The target is a DUF1822 family protein from Cyanophyceae, possibly a single domain of it.

Target sequence: MKLIFSVRTDPQPSEPTVKRAKLFDVEFQLGRQPAVLLMAITPETEQKVGVLVQLHPANGETYLPTNFQLSLLTETGEILQTVQSRSQDNYIQLKRFRGLVGERFNLQLRLGSTSIKESFTI

Starting nanobody, numbered sequentially along the chain: QVQLQESGGGLVQAGGSLRLSCATSTHISSINSMAWFRQAPGKEREFVAVLRISIGSTDYANSVKNRFTISRDNAKNTVYLQMNSLKPEDTAVYYCAAALEPSLRVSPDDFDNWGQGTQVTVSS

The two are predicted to dock like this:
């Protein structure tokens, strides 16, 4: 079983003259489990951003499957955070983290024996 | 705001050891990462060691790997830097730093709270 997760480099539109979060959504399929990553990137300085990542159910589902794991990894594969869904979680969320414009990171998603890892560039 | 206080610096001969301490004003569990940086005269502040408290991992600069060890004592809200096999090039002011949020890399700019620094001088 293989799941391919596309990397998006084009943020959702909405670039007003004031600093605000830029939002993305990325759809993926982990085995037979669809889900959506939502990412918000908020400027902090000229070259630094805060990043918030949430994992949501797809297809109108209210809850994530139990034990759905979301991990933040550095480009070299060091784990910085891991969160895991419980019963009745509407979504799970990484603690907000910081990065530089142009910096790369990986998100790893795991459910049961199936996992995917996708690379992103801020 | 987390207040940090370093101690344990001093003068030591090459090959010797020192243990630095960094006391925090808050529970260590509220801190994502604690790090040591150092700055020699005329140089930029450089990374030495990091303890990622949230996931229990450590990392070191190549120049100190296998000689320095970062550790913690949760009961004392204190992080340590054990420095063994010291060399004259380890001479610097050592700073303790804390980050409340994770960061993709370890840079001085990613730490919100800093101690005042403690001088370590390694003589030949």
């Amino acid at each position: 079983m293989k799941l391919i997760f596309s990397v998006r480099t084009d943020p959702q539109p909405s670039e007003p003259t004031v600093k605000r979060a830029k939002l993305f959504d990325v759809e993926f399929q982990l085995g037979r489990q669809p889900a959506v990553l939502l990412m918000a990137i908020t400027p902090e300085t000229e070259q630094k951003v805060g990043v918030l990542v949430q994992l949501h159910p797809a297809n109108g589902e209210t809850y994530l499957p139990t034990n759905f794991q979301l991990s933040l990894l550095t480009e070299t594969g060091e784990i910085l955070q891991t969160v895991q869904s419980r019963s009745q979680d509407n979504y799970i969320q990484l603690k907000r983290f910081r990065g530089l414009v142009g910096e790369r990171f990986n998100l790893q998603l795991r459910l049961g024996s199936t996992s995917i890892k996708e690379s992103f560039t801020i | 705001q987390v207040q940090l206080q370093e101690s344990g610096g001093g003068l030591v001969q090459a090959g010797g050891s020192l243990r630095l301490s960094c006391a925090t004003s808050t529970h260590i569990s509220s801190i994502n990462s604690m790090a040591w940086f150092r700055q020699a005269p005329g140089k930029e502040r450089e990374f030495v060691a990091v303890l990622r408290i949230s996931i229990g991992s450590t990392d070191y600069a190549n120049s100190v790997k296998n000689r320095f060890t970062i550790s913690r004592d949760n009961a004392k809200n204190t992080v340590y830097l054990q420095m063994n096999s010291l060399k004259p090039e380890d001479t610097a002011v050592y700073y303790c730093a804390a980050a409340l949020e994770p960061s993709l890399r370890v840079s001085p700019d990613d730490f919100d709270n800093w101690g005042q620094g403690t001088q370590v001088t390694v003589s030949s």

Every structure and outcome below is a computer prediction of the interface, not a laboratory measurement.

## Step 1: I55Y/E101Q/L104Y

Is I55Y/E101Q/L104Y expected to increase the binder's affinity for the target?

Prediction: No; a large decrease is expected. In the starting nanobody, our working design, I55 in CDR2 rests against target L80. In CDR3, E101 forms salt bridges with target R96 and R98, and L104 nestles among target L72, F97, G99, E103 and F105. The variant has no reliable pose, so its contacts are unknown, but losing the charge and crowding the leucine's site are plausible causes.

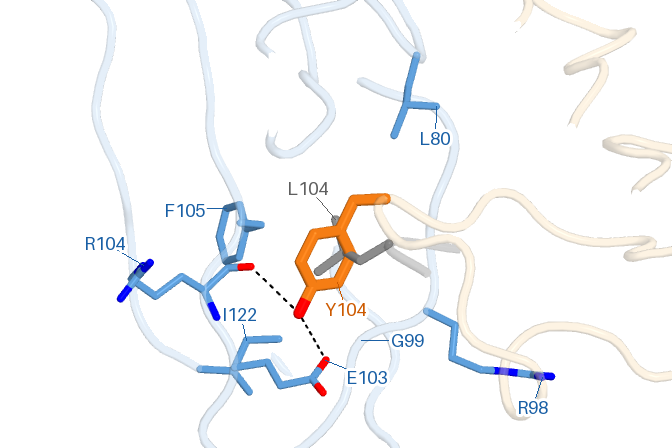
L104Y near target G99, E103 and F105, with the old side chain gray, the new one orange and target residues blue. The close-ups each come from a single predicted structure, whose polar contacts are dashed; a bond that most other predictions lack is treated as absent in the text.

## Step 2: I55W/P102F/D109E

Is the I55W/P102F/D109E variant predicted to be a stronger binder?

Prediction: No, it's much weaker. In CDR3, P102 lies against target Q81, K95 and F97 and pairs backbones with target R98, while D109 makes a backbone hydrogen bond with target K48. The variant cannot be placed with confidence. Its new aromatic rings may simply be too bulky.

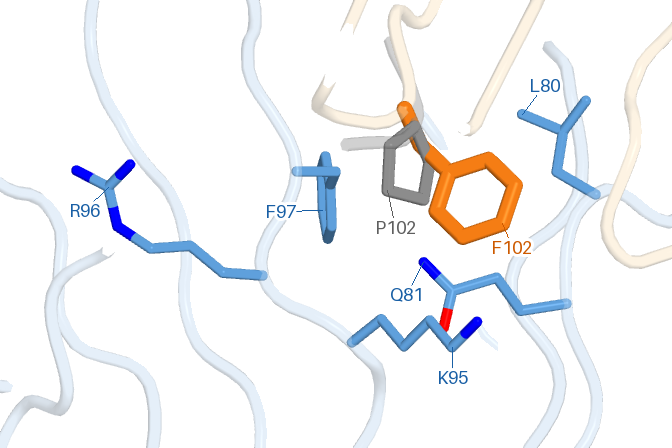
P102F beside target Q81, K95 and F97.

## Step 3: L100A/S103Y/D109Q

Does L100A/S103Y/D109Q make this a better binder in the model?

Prediction: No, a far worse one. Binder L100 has a backbone hydrogen bond with target K95, and S103 only grazes target L80 and R98. Trimming the leucine, adding a ring and neutralizing D109 leave the pose uncertain, and the old contacts don't reveal which matters most.

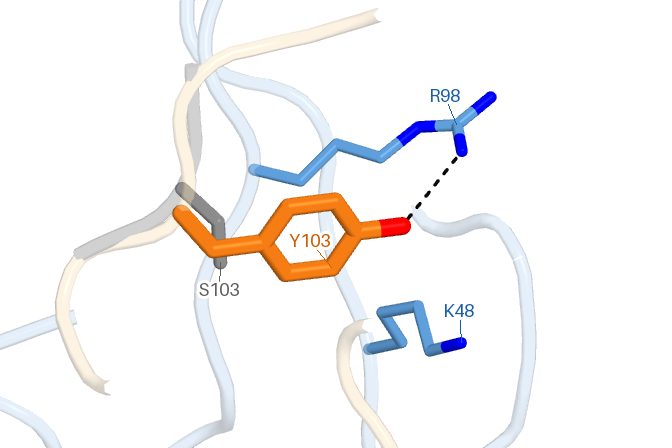
S103Y with target K48 and R98.

## Step 4: L100F/S103N

Should we expect L100F/S103N to raise affinity?

Prediction: No; a steep drop is expected, with no trustworthy pose. Neither original side chain makes much contact with the target, so the interface offers little explanation. The substitutions might instead alter the shape of CDR3.

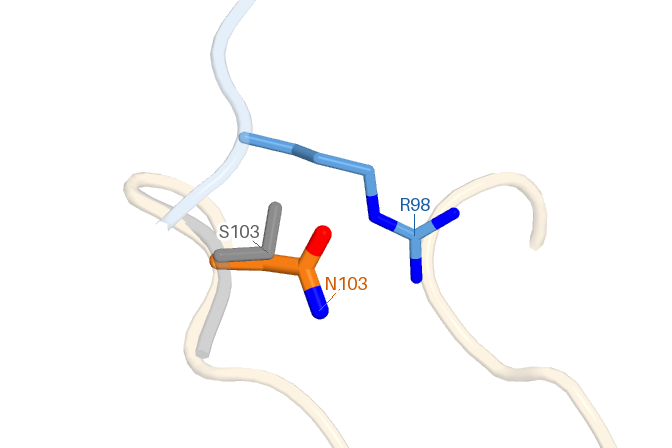
S103N next to target R98.

## Step 5: R52L/I55K

Is the R52L/I55K variant computed to bind more strongly?

Prediction: No, much more weakly. In CDR2, R52 forms a salt bridge with target E78 and, like I55, leans on target L80. The variant's placement is unresolved. Leucine cannot keep the salt bridge, and lysine at 55 probably makes a poor neighbor for a hydrophobic side chain.

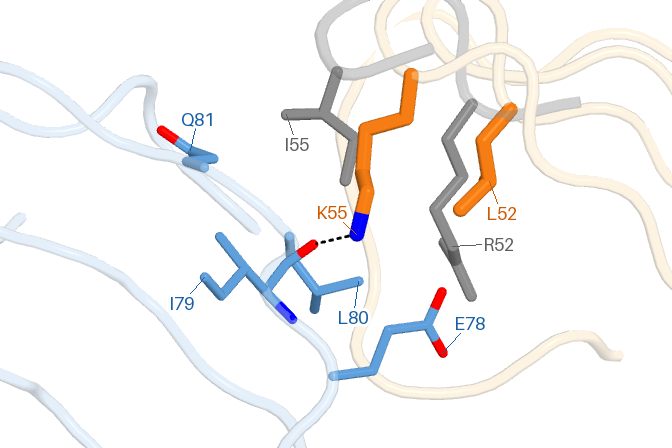
R52L and I55K near target E78, I79 and L80.

## Step 6: R52E/S57D/L104R

Does the model make R52E/S57D/L104R a better binder?

Prediction: No, a much worse one, with no dependable pose. Binder S57 has no lasting target contact, but the other positions do. Glutamate at 52 would repel target E78, and arginine at 104 would bring a charge into a largely hydrophobic site. Either could explain the loss.

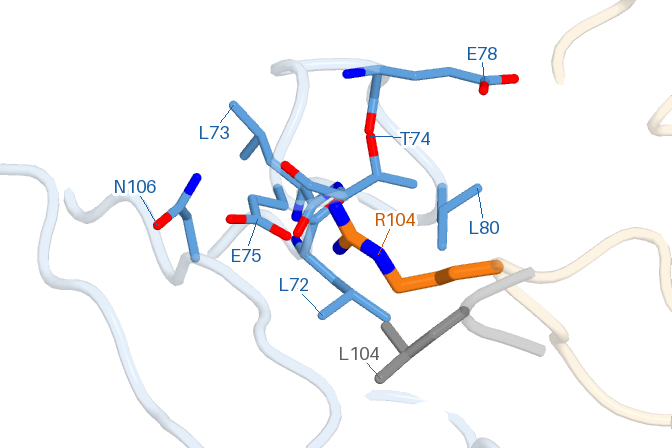
L104R, laid onto the earlier design's pose, near target L72, T74 and L80.

## Step 7: R52L/L104R

Is R52L/L104R expected to improve affinity?

Prediction: No; a large decrease is expected. This pair avoids putting an acid opposite target E78, yet it too yields no convincing pose. It still gives up the salt bridge and the leucine against target L72, F97 and F105, so repulsion alone is unlikely to explain step 6.

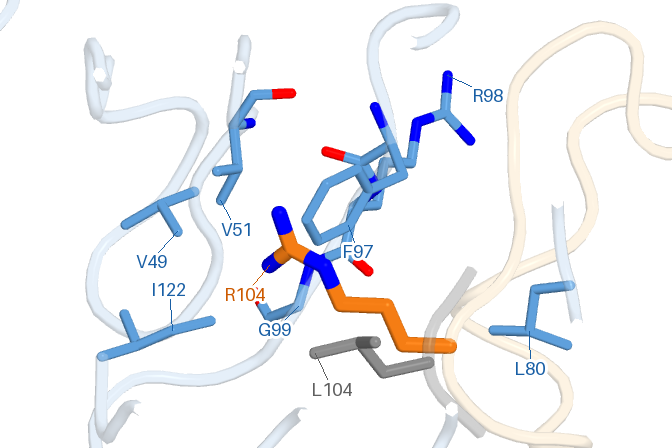
L104R, laid onto the earlier design's pose, near target V49, F97 and I122.

## Step 8: S57A/S103T

Is the S57A/S103T variant a stronger binder, as modelled?

Prediction: No, it's weaker. Both substitutions are conservative, and the serines they replace have little or no contact with the target. Even so, the variant's pose is doubtful. The contacts don't account for this one.

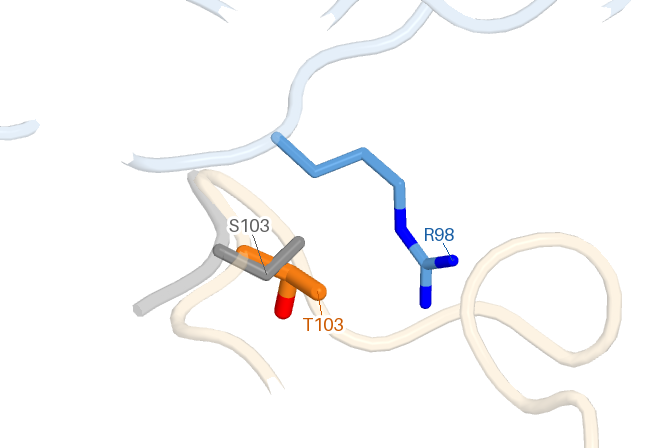
S103T beside target R98.

## Step 9: R52M/P102Q

Is R52M/P102Q predicted to make a better binder?

Prediction: No, a worse one, and the model cannot settle on a pose. Methionine keeps much of arginine's reach but has no charge to offer target E78. Glutamine puts a polar amide where proline met target F97, which may also be costly.

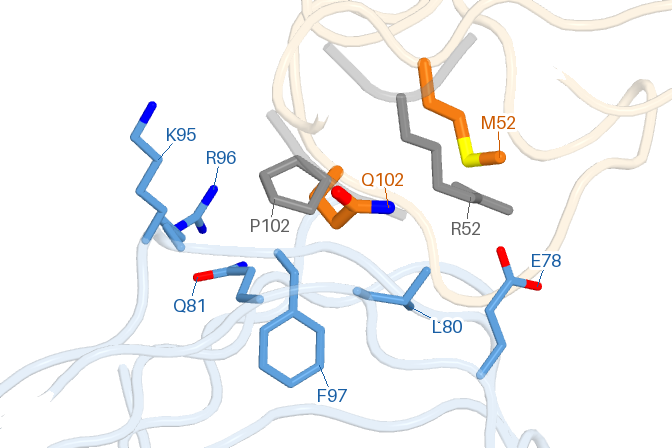
R52M and P102Q with target E78, L80, Q81 and F97.

## Step 10: L100R/L104I/R105T

Is an increase in affinity expected from L100R/L104I/R105T?

Prediction: No; a sharp decrease is expected, without a credible pose. Binder R105 lies along target L100 and E103, and threonine may be too short to replace it. Isoleucine at 104 stays hydrophobic but branches closer to the backbone, which could spoil the fit. Neither effect can be separated from the new charge at binder position 100.

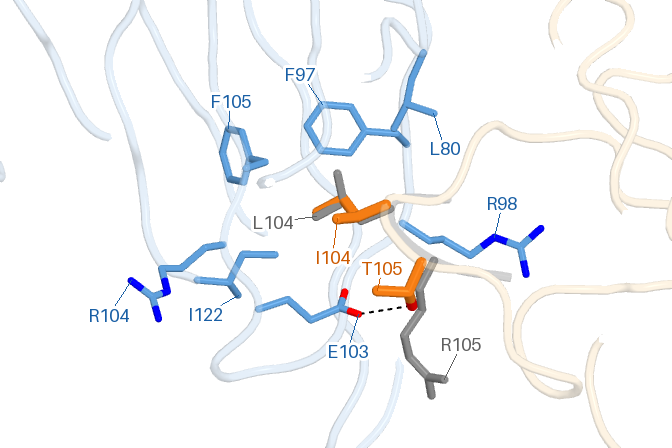
L104I and R105T near target F97, E103 and F105.

## Step 11: S57D/P102L

Does the S57D/P102L variant come out stronger in the model?

Prediction: No, it comes out weaker, and its position on the target is unclear. Leucine should suit proline's old neighbor, target F97, chemically, but its shape may not. Alternatively, the extra acid in CDR2, the loop facing target E78, may be responsible.

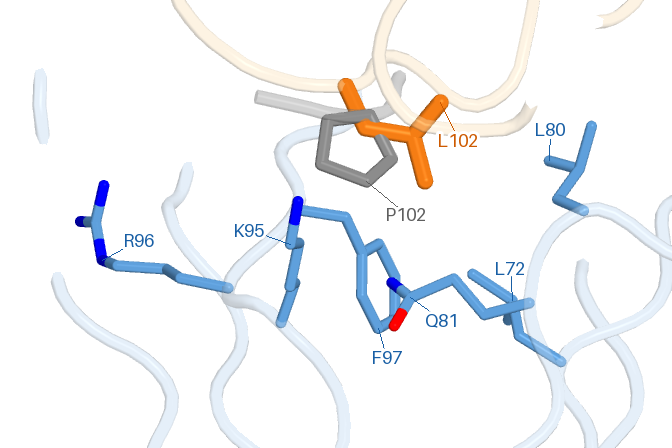
P102L among target L80, Q81 and F97.

## Step 12: D59T/P102I

Does D59T/P102I make a better binder, by prediction?

Prediction: Yes, it does. In CDR2, D59 sat close to the like charge of target E78, whereas T59 hydrogen-bonds to it. I102 keeps proline's contacts with target Q81 and F97 and the backbone bond to R98, and trades target K95 for the hydrophobic L80. Elsewhere, binder I55 gains target I79, and binder L100 loses its bond to target K95.

Less repulsion and better hydrophobic packing could both contribute. This variant becomes the working design.

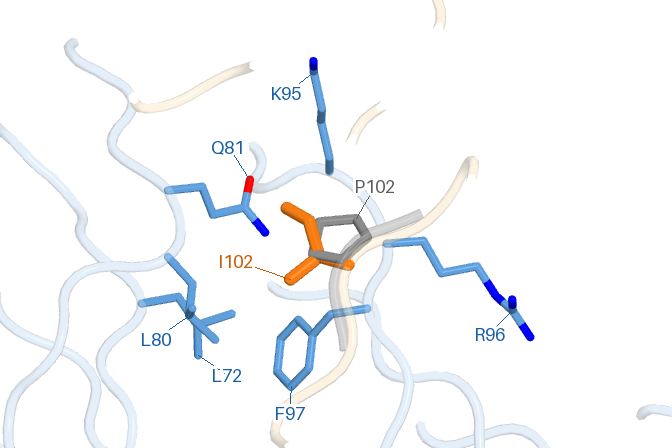
P102I among target L80, Q81 and F97.

## Step 13: E101Y/S103Y/L104W

Is E101Y/S103Y/L104W expected to increase affinity?

Prediction: No; a large decrease is expected, and no pose is well supported. As in step 1, the binder gives up the acid facing target R96 and R98 and puts an aromatic ring in place of L104. Lost charge pairing and crowding are again likely suspects.

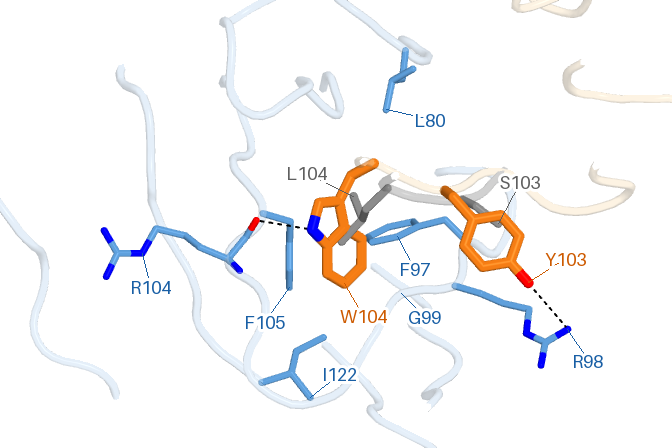
S103Y and L104W near target F97, R98 and F105.

## Step 14: R52K/S103I

Is the R52K/S103I variant modelled as a stronger binder?

Prediction: Yes, stronger. K52 keeps the salt bridge with target E78 and now lies against that residue instead of L80. I103, like the serine, only brushes target L80 and R98, so contacts don't explain why this pair fares better than earlier variants at 103.

Binder D112 gains a salt bridge with target K48, while D110 meets target L100 and nears the like-charged E103. The binder loses T59's bond to target E78, I55's contact with target I79 and E101's salt bridge with target R98. Both substitutions join the working design, though neither can take sole credit.

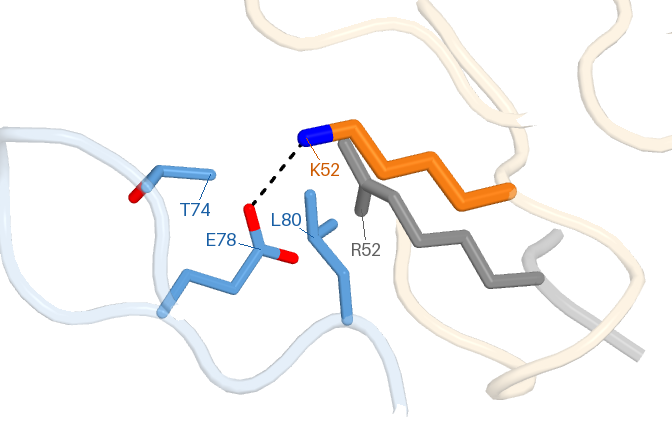
R52K with target T74, E78 and L80.

## Step 15: I102P/D110Y

Is this binder predicted to improve with I102P/D110Y?

Prediction: No, it gets far worse. The restored proline touches target Q81 and F97 but loses L80 and the backbone bond to R98. In CDR3, Y110 lies against target G99, L100 and E103 and hydrogen-bonds to E103, but drops aspartate's backbone bond with R98. Binder D109 gains target L100, while L104 loses target G99.

The new contacts apparently don't make up for the old, and the tyrosine may be nudging the loop out of place.

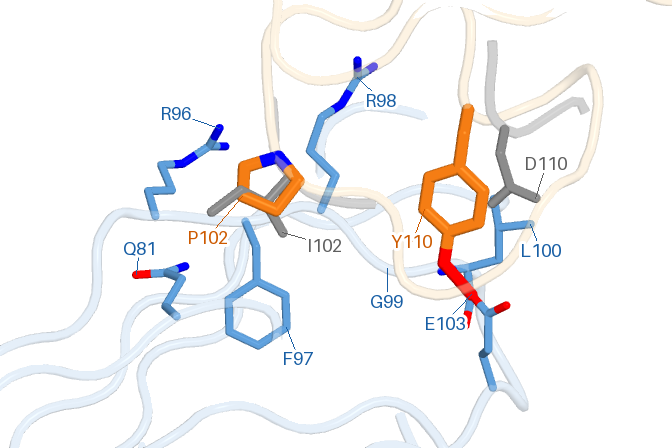
I102P and D110Y with target F97, R98, L100 and E103.

## Step 16: N32D/T59D/V106I

Should N32D/T59D/V106I raise the computed affinity?

Prediction: No; little or no change is expected. These positions, in CDR1, CDR2 and CDR3 respectively, have no lasting target contact before or after, though binder K52 picks up target L80. Restoring D59 at no evident cost suggests that T59 matters little by now. The working design stays as it is.

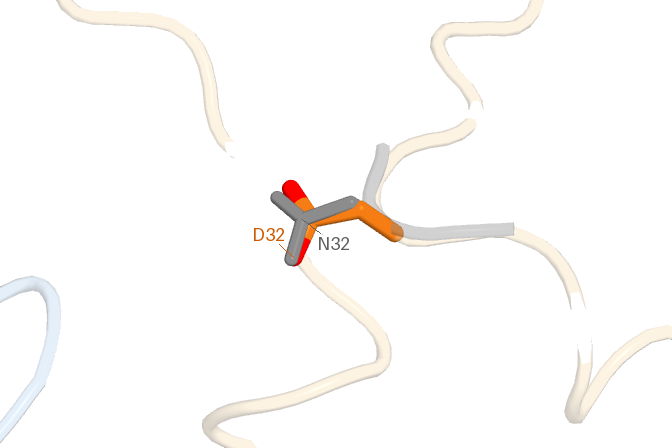
N32D, with no target residue close enough to be drawn.

## Step 17: N32D/S107I/D110S

Is the N32D/S107I/D110S variant predicted to bind more tightly?

Prediction: Yes, more tightly. In CDR3, S107 had no stable contact, whereas I107 sits against target L100. S110 gives up aspartate's backbone bond with target R98 and only skims target K48, L100 and E103, but it removes a negative charge beside E103. D32 stays clear of the target. Binder E101 regains its salt bridge with target R98, while K52 loses its packing against target E78 and I55 leaves target L80.

The hydrophobic contact and reduced repulsion are the likeliest sources of the gain. All three substitutions enter the working design.

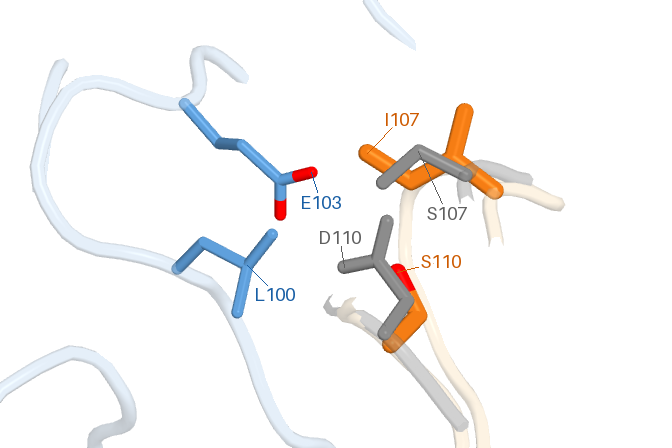
S107I and D110S beside target L100 and E103.

## Step 18: K52Q/I107V

Does K52Q/I107V make a better binder in the prediction?

Prediction: No, a worse one. Neutral Q52 loses the salt bridge with target E78, and the shorter V107 hardly reaches target L100. Binder I55 returns to target L80, but E101 no longer lies against target R98. Both substitutions weaken a contact, so either may be to blame.

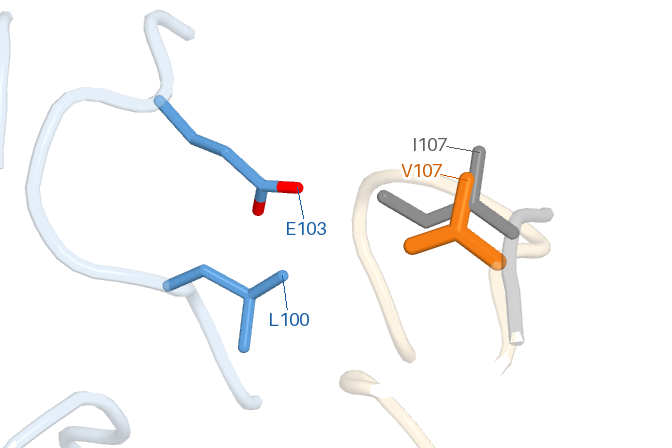
I107V near target L100 and E103.

## What this target wants

The best design is the one from step 17, carrying N32D/R52K/D59T/P102I/S103I/S107I/D110S. It has a confidently modelled interface and is predicted to bind far better than the starting nanobody.

Final sequence: QVQLQESGGGLVQAGGSLRLSCATSTHISSIDSMAWFRQAPGKEREFVAVLKISIGSTTYANSVKNRFTISRDNAKNTVYLQMNSLKPEDTAVYYCAAALEIILRVIPDSFDNWGQGTQVTVSS

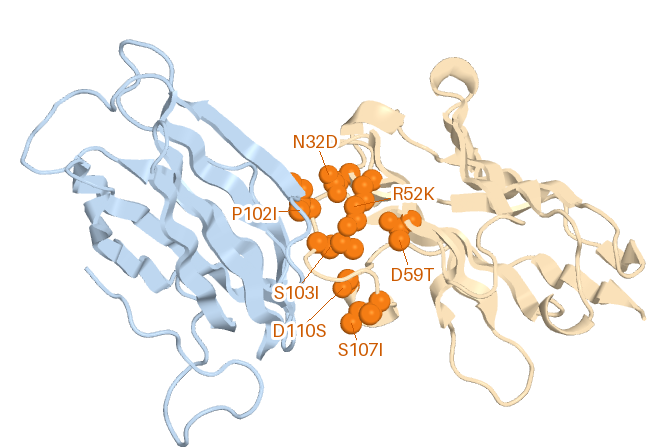
The whole final complex, with the target pale blue, the binder pale orange and side chains that differ from the start as orange spheres.

Substitutions always came in groups, so individual preferences are inferences. The predictions favor a CDR3 with aliphatic side chains on the target's hydrophobic surface: I102 against target L80, Q81 and F97, with a backbone bond to R98; L104 among target L72, F97 and F105; and I107 against target L100. Shape seems to matter as much as hydrophobicity, since every variant replacing L104 scored below the working design, even one with isoleucine.

Around that core, they favor complementary charges. Binder K52 pairs with target E78, and R105 with target E103. Binder E101 pairs with target R96 and R98, despite the nearby E44, and D112 with target K48 and R98. Binder D109 adds a backbone hydrogen bond with target K48, and a small, neutral residue appears to suit position 110.

The predictions argue against removing the positive charge at binder position 52 or the negative charge at 101, against arginine at 104, and against aromatic rings in the stretch from 100 to 104.